Side-chain swaps in a minibinder against a nucleotidyltransferase domain

The target was a polymerase beta nucleotidyltransferase domain-containing protein from Gammaproteobacteria, possibly a single domain of it. The site lay along its beta strands and the neighbouring loops and helical turns, where aromatic and methionine side chains mingled with charged ones.

Target sequence: MLAPKIQTYINRLTEKSPEITAIWLIGSRANGNAKHDSDWDLLVFGNADTYKNVENDDSLHLDEVDLLIVIDDEFSKPYGNPKTGSLKKWEWNVNSESEATYKGVKWIPDLEAEMDSMPNMGQFFEQKIKAVRVY

Starting minibinder, 72 residues: SAAEEIREFARSEGLSEEEADRFVDALKEAGVLDPEGKGVFQVYQDFDLDDSEIEEMIRFKLAKFKKILKQQ

Computed backbone of the complex, before any changes:
Amino acid sequence: MLAPKIQTYINRLTEKSPEITAIWLIGSRANGNAKHDSDWDLLVFGNADTYKNVENDDSLHLDEVDLLIVIDDEFSKPYGNPKTGSLKKWEWNVNSESEATYKGVKWIPDLEAEMDSMPNMGQFFEQKIKAVRVY
Amino acid sequence: SAAEEIREFARSEGLSEEEADRFVDALKEAGVLDPEGKGVFQVYQDFDLDDSEIEEMIRFKLAKFKKILKQQ
């Protein structure tokens, strides 16, 4: 269930960029791990015009929305902190019209790790996590 | 910013302003925070690292940091 503000945002985004073919909710909001103030992570299937339209329109830059624009297989953020990746590396897999899975991780601490050891002080175990189609 | 959010969290967990700043610096030295403090991590990524996993990591590091402060 999307918050009304996020649904309004999606309506504006798709109106401005009619070439968008799909938008998927990913991350903590799609997987039942979200807090009250968690960001809304959206994976937007579009093209270079989609990216440019968002990058150039500050009214589409919501602090609570993390937007990843997919162009072919690769994605990146048109605003905010840099992040890039690829659907192939994330093992993106569409299971139905409304559900997909991709590669996330569960972090498990190394109880004996010291503060200044490895950056993550633990191990990442791969887990299939879900995405839900919202456009 | 990520650094400001982490500093506020450390303060809420009982650290002084000075101790919270030290904790943030320690996270930057460990590579958890970008050196300029704009984002948590980093880096990747062949996988998606969820906010809840990042939070557990920060809580774990804070607990270790608190032990160091007590031993001083």
């Amino acid at each position: 269930m999307l918050a009304p503000k996020i649904q309004t945002y999606i309506n504006r985004l798709t109106e401005k960029s009619p070439e968008i073919t799909a938008i998927w909710l990913i991350g903590s909001r799609a997987n039942g791990n979200a807090k009250h103030d968690s960001d809304w992570d959206l994976l937007v299937f579009g093209n270079a015009d989609t990216y440019k339209n968002v990058e150039n329109d500050d009214s589409l830059h919501l602090d609570e929305v993390d937007l990843l624009i997919v162009i072919d297989d690769e994605f990146s953020k048109p605003y905010g902190n840099p992040k890039t990746g690829s659907l192939k590396k994330w093992e993106w897999n569409v299971n139905s019209e409304s559900e997909a899975t991709y590669k996330g991780v569960k972090w498990i601490p190394d109880l004996e790790a010291e503060m200044d050891s490895m950056p993550n002080m633990g191990q990442f175990f791969e887990q299939k996590i879900k995405a839900v189609r919202v456009y | 910013s990520a650094a400001e959010e982490i500093r506020e969290f450390a303060r809420s967990e009982g650290l002084s302003e000075e101790e919270a700043d030290r904790f943030v610096d320690a996270l930057k030295e460990a590579g958890v925070l970008d050196p300029e403090g704009k984002g948590v991590f980093q880096v990747y990524q062949d996988f998606d690292l969820d906010d809840s996993e990042i939070e557990e990591m920060i809580r774990f590091k804070l607990a270790k940091f608190k032990k160091i402060l007590k031993q001083q």

All structures and binding changes described here were predicted by computation, and none was observed in an experiment.

The first variant, F60Q, was predicted to render the binder less potent than the starting design. Phe60, in the binder's third helix, had rested against target Trp107, Pro109, Leu111 and Met121. With glutamine, no reliable pose emerged, presumably because a polar amide was a poor substitute for a ring in so hydrophobic a patch. The starting design remained the running best.

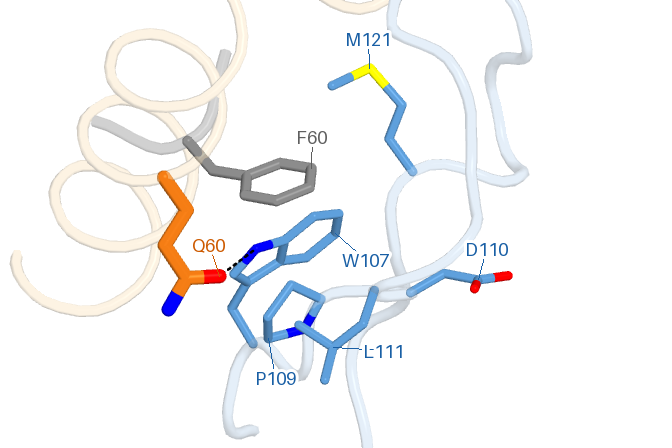
F60Q beside target Trp107, Pro109, Leu111 and Met121, with the old side chain gray, the new one orange and target residues blue. Here and below, any dashes link polar atoms that lie close in one sampled model; the text goes by what most predictions agree on, which may be fewer bonds.

With D50P+K61I, modelled binding improved, and the variant became the running best. In the binder's loop, Asp50 had hydrogen-bonded to the backbone of target Ser28, whereas proline only grazed target Val105. In the third helix, Ile61 gave up the lysine's hydrogen bond to target Pro119 but added Met118 to its contacts with Met115 and Met121. A branched hydrocarbon plausibly suited these methionines, although neither swap was tested alone.

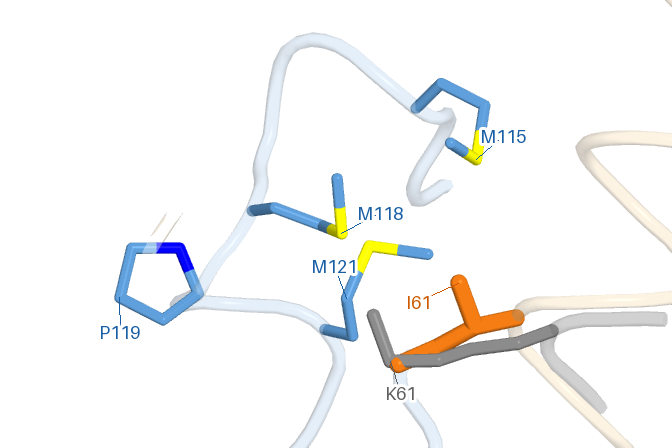
K61I with target Met115, Met118, Pro119 and Met121.

As a result of A30Q, predicted affinity fell, and the swap was dropped. Ala30, in the binder's second helix, had lain against target Met118. Glutamine instead reached target Pro119 and Met121, hydrogen-bonding to the proline's backbone. That bond may not have repaid the cost of placing a larger, polar group against nonpolar surface.

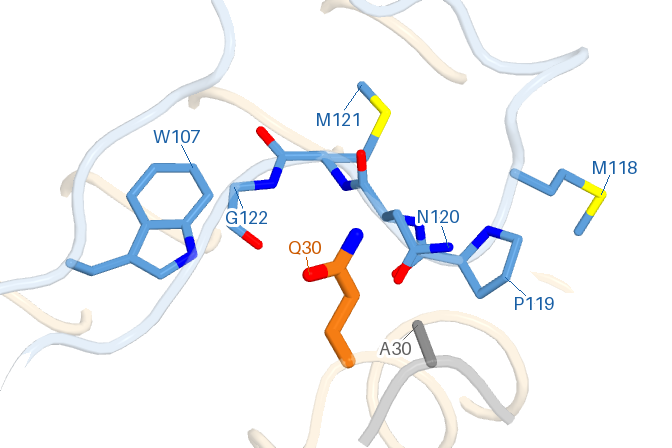
A30Q with target Met118, Pro119 and Met121, the old binder laid onto the new pose.

Where F47L+E56S+R59Y was made, computed affinity dropped steeply, and the running best stood. Phe47, in the binder's loop, had leaned on target Lys103 and Val105. In the third helix, Glu56 had only brushed target Trp107, and Arg59 had no steady partner. The variant could not be placed reliably. Loss of the Phe47 ring was a plausible cause, but was not isolated.

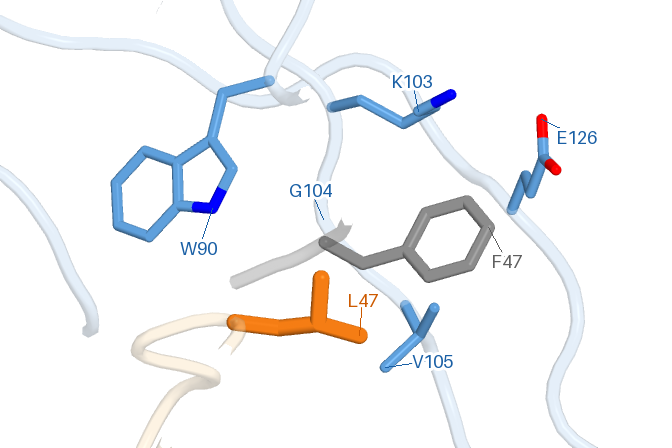
F47L with target Lys103, Gly104 and Val105, the variant laid onto the earlier pose.

Carrying A26K+P50R, the binder was expected to bind about as before, and neither swap was kept. Lys26, in the second helix, settled against target Met115, which alanine had scarcely reached. Arg50 met target Gly27, while binder Met57 lost target Phe124. These gains and losses may have cancelled.

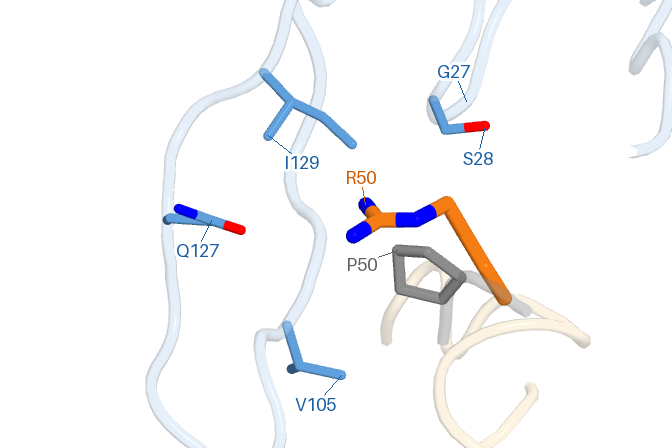
P50R with target Gly27, Ser28 and Val105.

D48N+F60V counted as a large loss in predicted binding and was discarded. Asp48 had tied the binder's loop to the target through a salt bridge with Lys83, packing against Trp90 and Tyr102, a hydrogen bond to Tyr102, and backbone pairing with Lys103 and Val105. Asparagine removed the charge, while valine was probably too short to cover the patch under binder Phe60. Either could explain why no dependable pose remained.

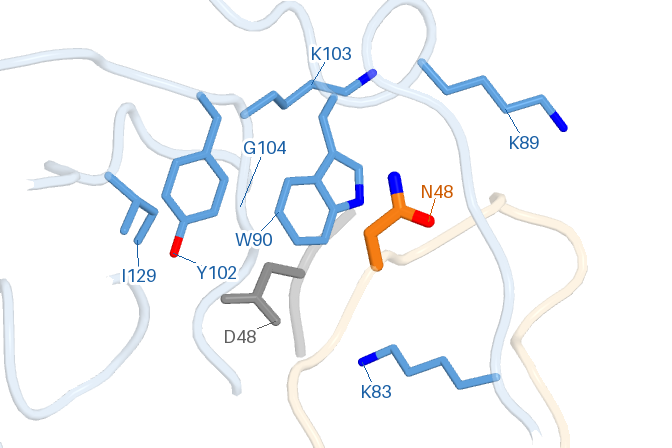
D48N with target Lys83, Trp90, Tyr102 and Lys103.

Q42R+Y44F was predicted to leave the binder less potent than the running best, and was set aside. Both swaps lay in the binder's loop. Arg42 lost the glutamine's faint contact with target Pro82 and Lys83, while Phe44 found target Val105 and Phe124, where tyrosine had held no steady contact. The pose shifted, however, and binder Asp48 lost both its salt bridge to target Lys83 and its packing against Trp90, perhaps outweighing the gain.

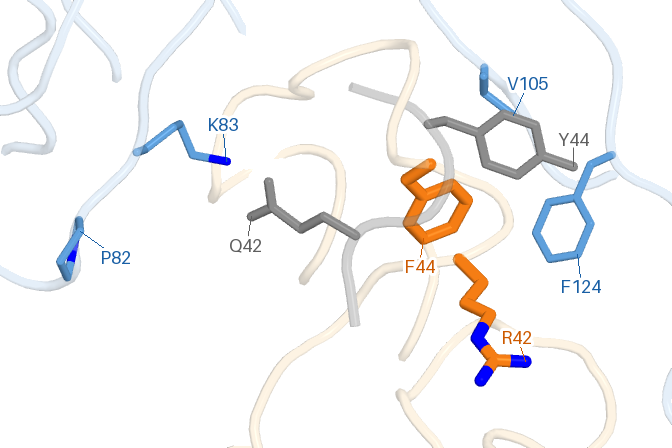
Q42R+Y44F with target Pro82, Lys83, Val105 and Phe124.

Next came L49F, with which modelled binding improved, giving a new running best. Leucine and phenylalanine at this loop position both lay against target Val105 and Phe124, so the broader ring probably fitted the same surface better. Elsewhere, binder Lys67 gained a salt bridge to target Glu114, and binder Met57 lost target Phe124. Made alone, this swap could take the credit.

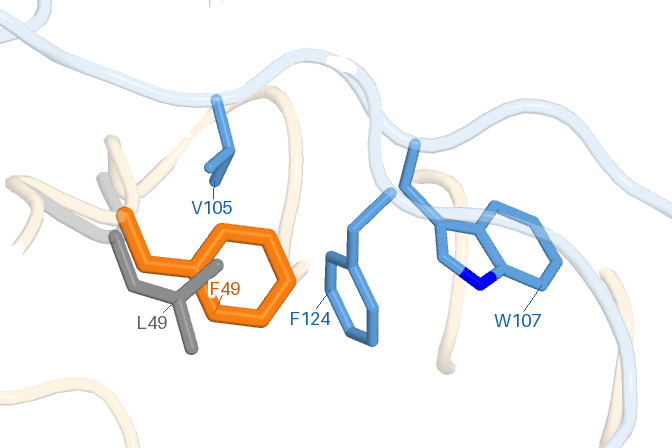
L49F with target Val105, Trp107 and Phe124.

As a result of E56K+R59Q+I68W, predicted affinity rose, and all three swaps in the third helix were carried forward. Lys56 lay against target Trp107 and hydrogen-bonded to its backbone, where glutamate had made only glancing contact. Gln59 removed a positive charge near target Lys35, and Trp68 offered target Met115 a broader face than isoleucine had. Closer packing and less repulsion may together have outweighed the lost salt bridge between binder Glu53 and target Lys106.

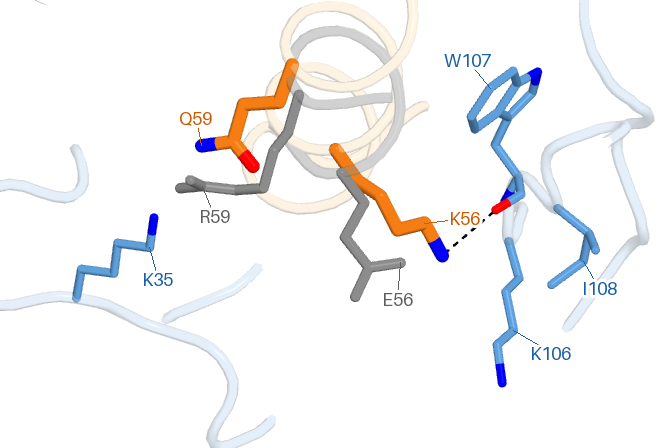
E56K+R59Q with target Lys35, Lys106 and Trp107.

Where V43P+D51S was made, computed affinity climbed, and this variant became the running best. Pro43, in the binder's loop, met target Phe124, whereas valine had had no steady partner. Binder Gln42 also gained Phe124, and binder Tyr44 gained target Val105 and Phe125, although some other loop contacts lapsed. Ser51, in the third helix, made no lasting contact but removed a negative charge near target Asp39, Asp41 and Asp66. Either a reseated loop or relief from repulsion could have been responsible.

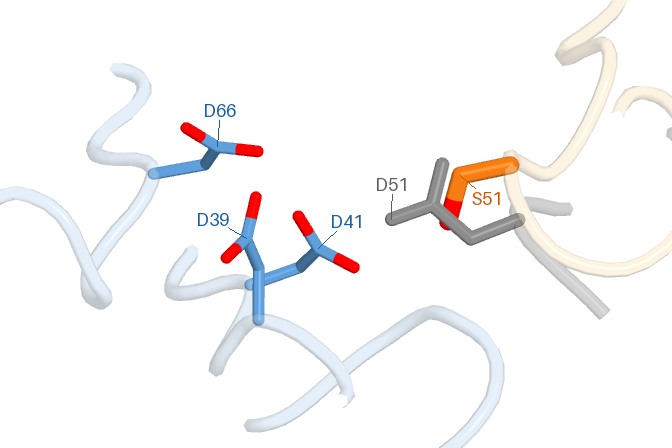
D51S with target Asp39, Asp41 and Asp66.

Bearing A26N, the binder was expected to bind much as before, and alanine was retained. Both side chains merely skimmed target Met118, with asparagine also brushing Met115, which suggested a tolerant position at the rim. Binder Ile61 lost target Met118 at no evident cost.

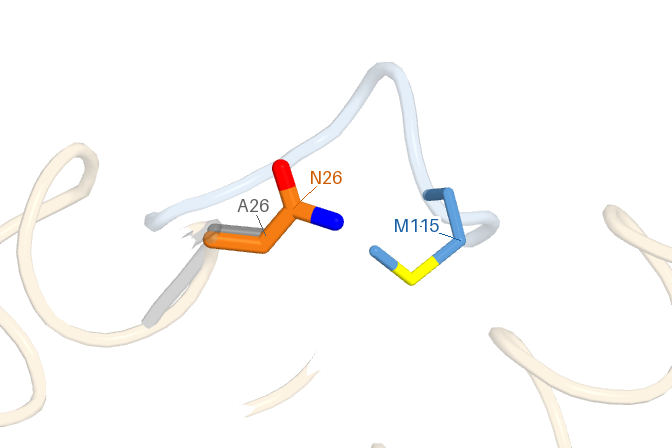
A26N with target Met115.

A26N+K38E+A63E amounted to a loss in predicted binding and was not kept. Asn26 again skimmed the target's methionines, and neither loop position 38 nor third-helix position 63 held a steady contact before or after. Elsewhere, binder Gln42 and Tyr44 lost target Phe124, and Tyr44 also lost Phe125, while binder Phe47 and Asp48 regained contacts. The swapped residues' own contacts did not explain the result.

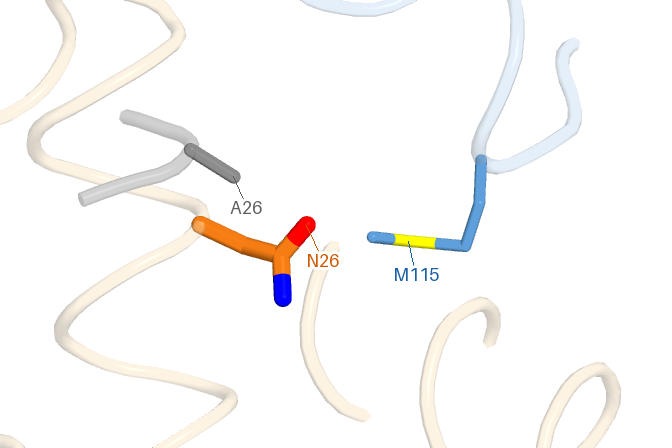
A26N, one of this variant's swaps, with target Met115.

K38E+Q71R was predicted to leave the binder about as potent as the running best, which stood. Binder position 38 remained without a partner. Arg71, at the end of the third helix, formed a salt bridge to target Glu114, where glutamine had made no steady contact. Binder Lys64 and Lys67 already paired with that glutamate, so another cation perhaps added little.

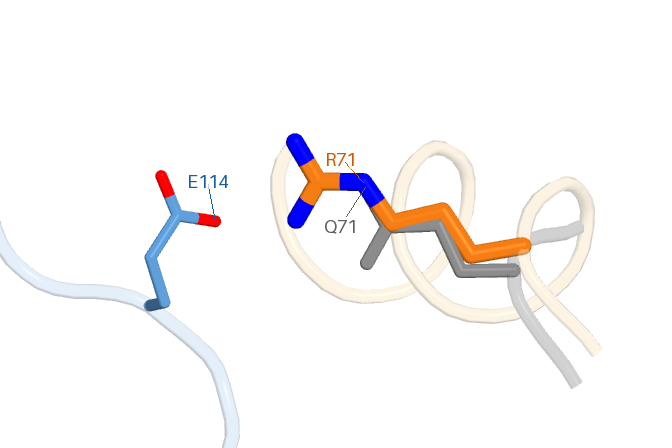
Q71R with target Glu114.

With K38E+V40I, modelled binding held, and neither swap was adopted. Neither loop position engaged the target steadily, before or after. K38E had now appeared in two neutral variants and A26N had been neutral alone, which pointed to A63E, or to the combination, as the source of the earlier loss.

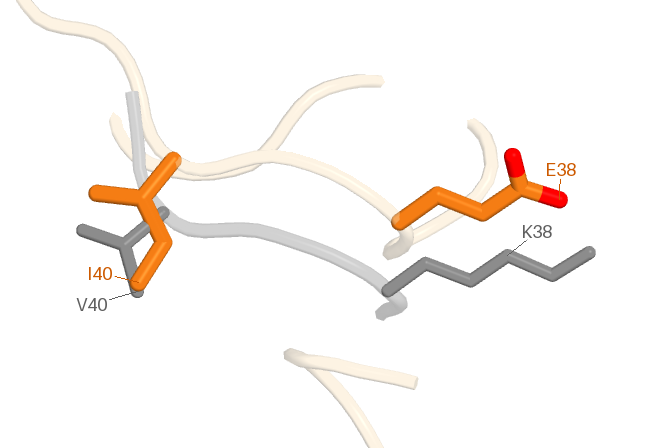
K38E+V40I, with no target residue close enough to be drawn.

As a result of A30E+P50E+K56L, predicted affinity fell sharply, and the variant was rejected. Glu30 placed a charge against target Met118. Glu50 moved to target Gly27 and Ser28, abandoning the packing that proline by then made with Val105 and Ile129. Leu56 lost the lysine's hydrogen bond to target Trp107 and hardly reached that residue. Each swap could have contributed, and all three made the binder more negative.

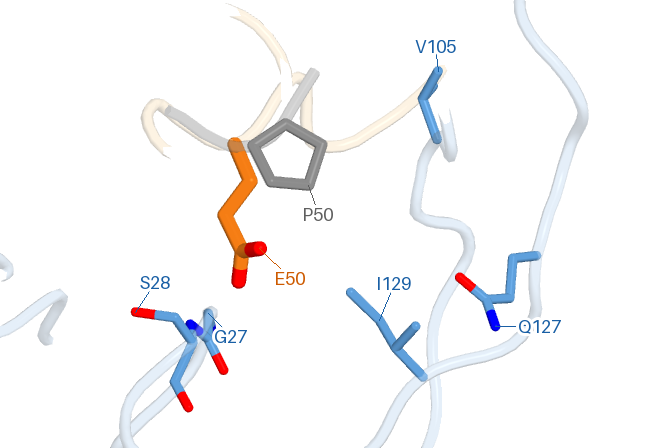
P50E with target Gly27, Ser28, Val105 and Ile129.

Where F60E was made, computed affinity plunged, and phenylalanine was retained. No credible pose was found. A carboxylate would be costly to strip of water and bury among target Trp107, Pro109, Leu111 and Met121, which may explain why it fared even worse against its running best than neutral glutamine had.

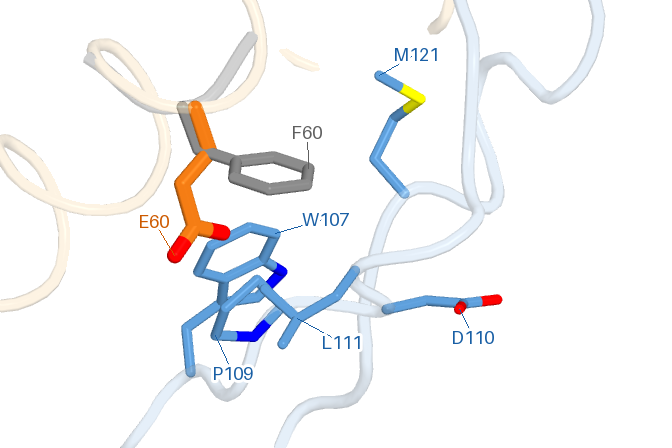
F60E with target Trp107, Pro109, Leu111 and Met121, the variant laid onto the earlier pose.

Y44F+F60L+K64R was a heavy loss in predicted binding, yielded no trustworthy pose and was discarded. Binder Tyr44 had spanned target Val105, Phe124, Phe125 and Glu126. Lys64, in the third helix, had hydrogen-bonded to the backbones of target Leu111 and Ala113 and paired with Glu114, an arrangement that arginine might not reproduce. Leucine kept binder position 60 hydrophobic but lacked the ring. The three effects could not be separated.

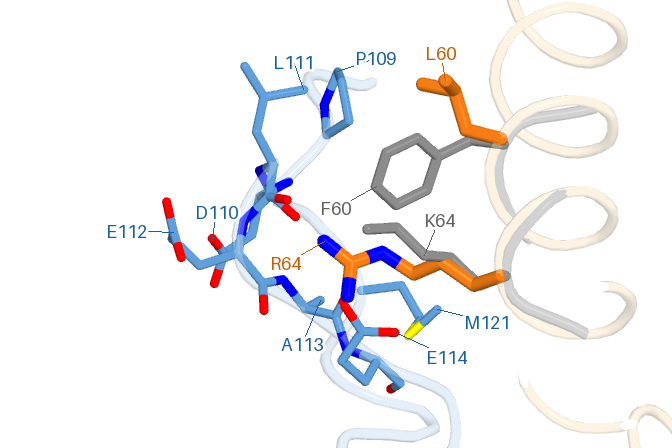
F60L+K64R with target Pro109, Leu111, Ala113, Glu114 and Met121, the variant laid onto the earlier pose.

The best design overall carried V43P+L49F+D50P+D51S+E56K+R59Q+K61I+I68W. It was predicted to bind far better than the start, with a confidently modelled interface.

Final sequence: SAAEEIREFARSEGLSEEEADRFVDALKEAGVLDPEGKGVFQPYQDFDFPSSEIEKMIQFILAKFKKWLKQQ

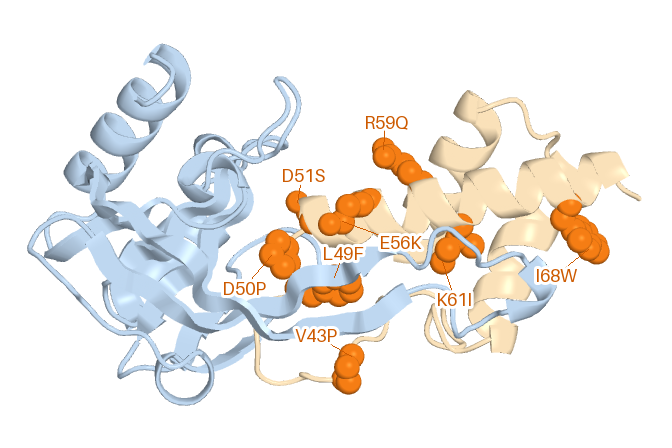
The final complex, with the target pale blue, the binder pale orange and side chains that differ from the start as orange spheres.

The predictions favored a binder that gripped this target with a loop and a helix. In the loop, they favored Asp48 paired with the target's strand and Lys83, and rings at binder positions 43, 44, 47, 49 and 50 covering the surface around target Val105 and Phe124. Among these, only Phe49 was supported by an isolated swap.

In the third helix, they most clearly favored Phe60, since every variant that replaced it lost a reliable pose. Around it, they favored hydrophobic side chains at binder positions 61, 65 and 68 against the target's methionines, and lysines at 56 and 64 hydrogen-bonding to its backbone. They disfavored polar or acidic side chains at binder positions 30 and 60 and, on the evidence of combined swaps, acids at 50 and 51 or a positive charge at 59 beside target Lys35. Extra contacts at the rim, from binder positions 26 and 71, brought no evident predicted gain.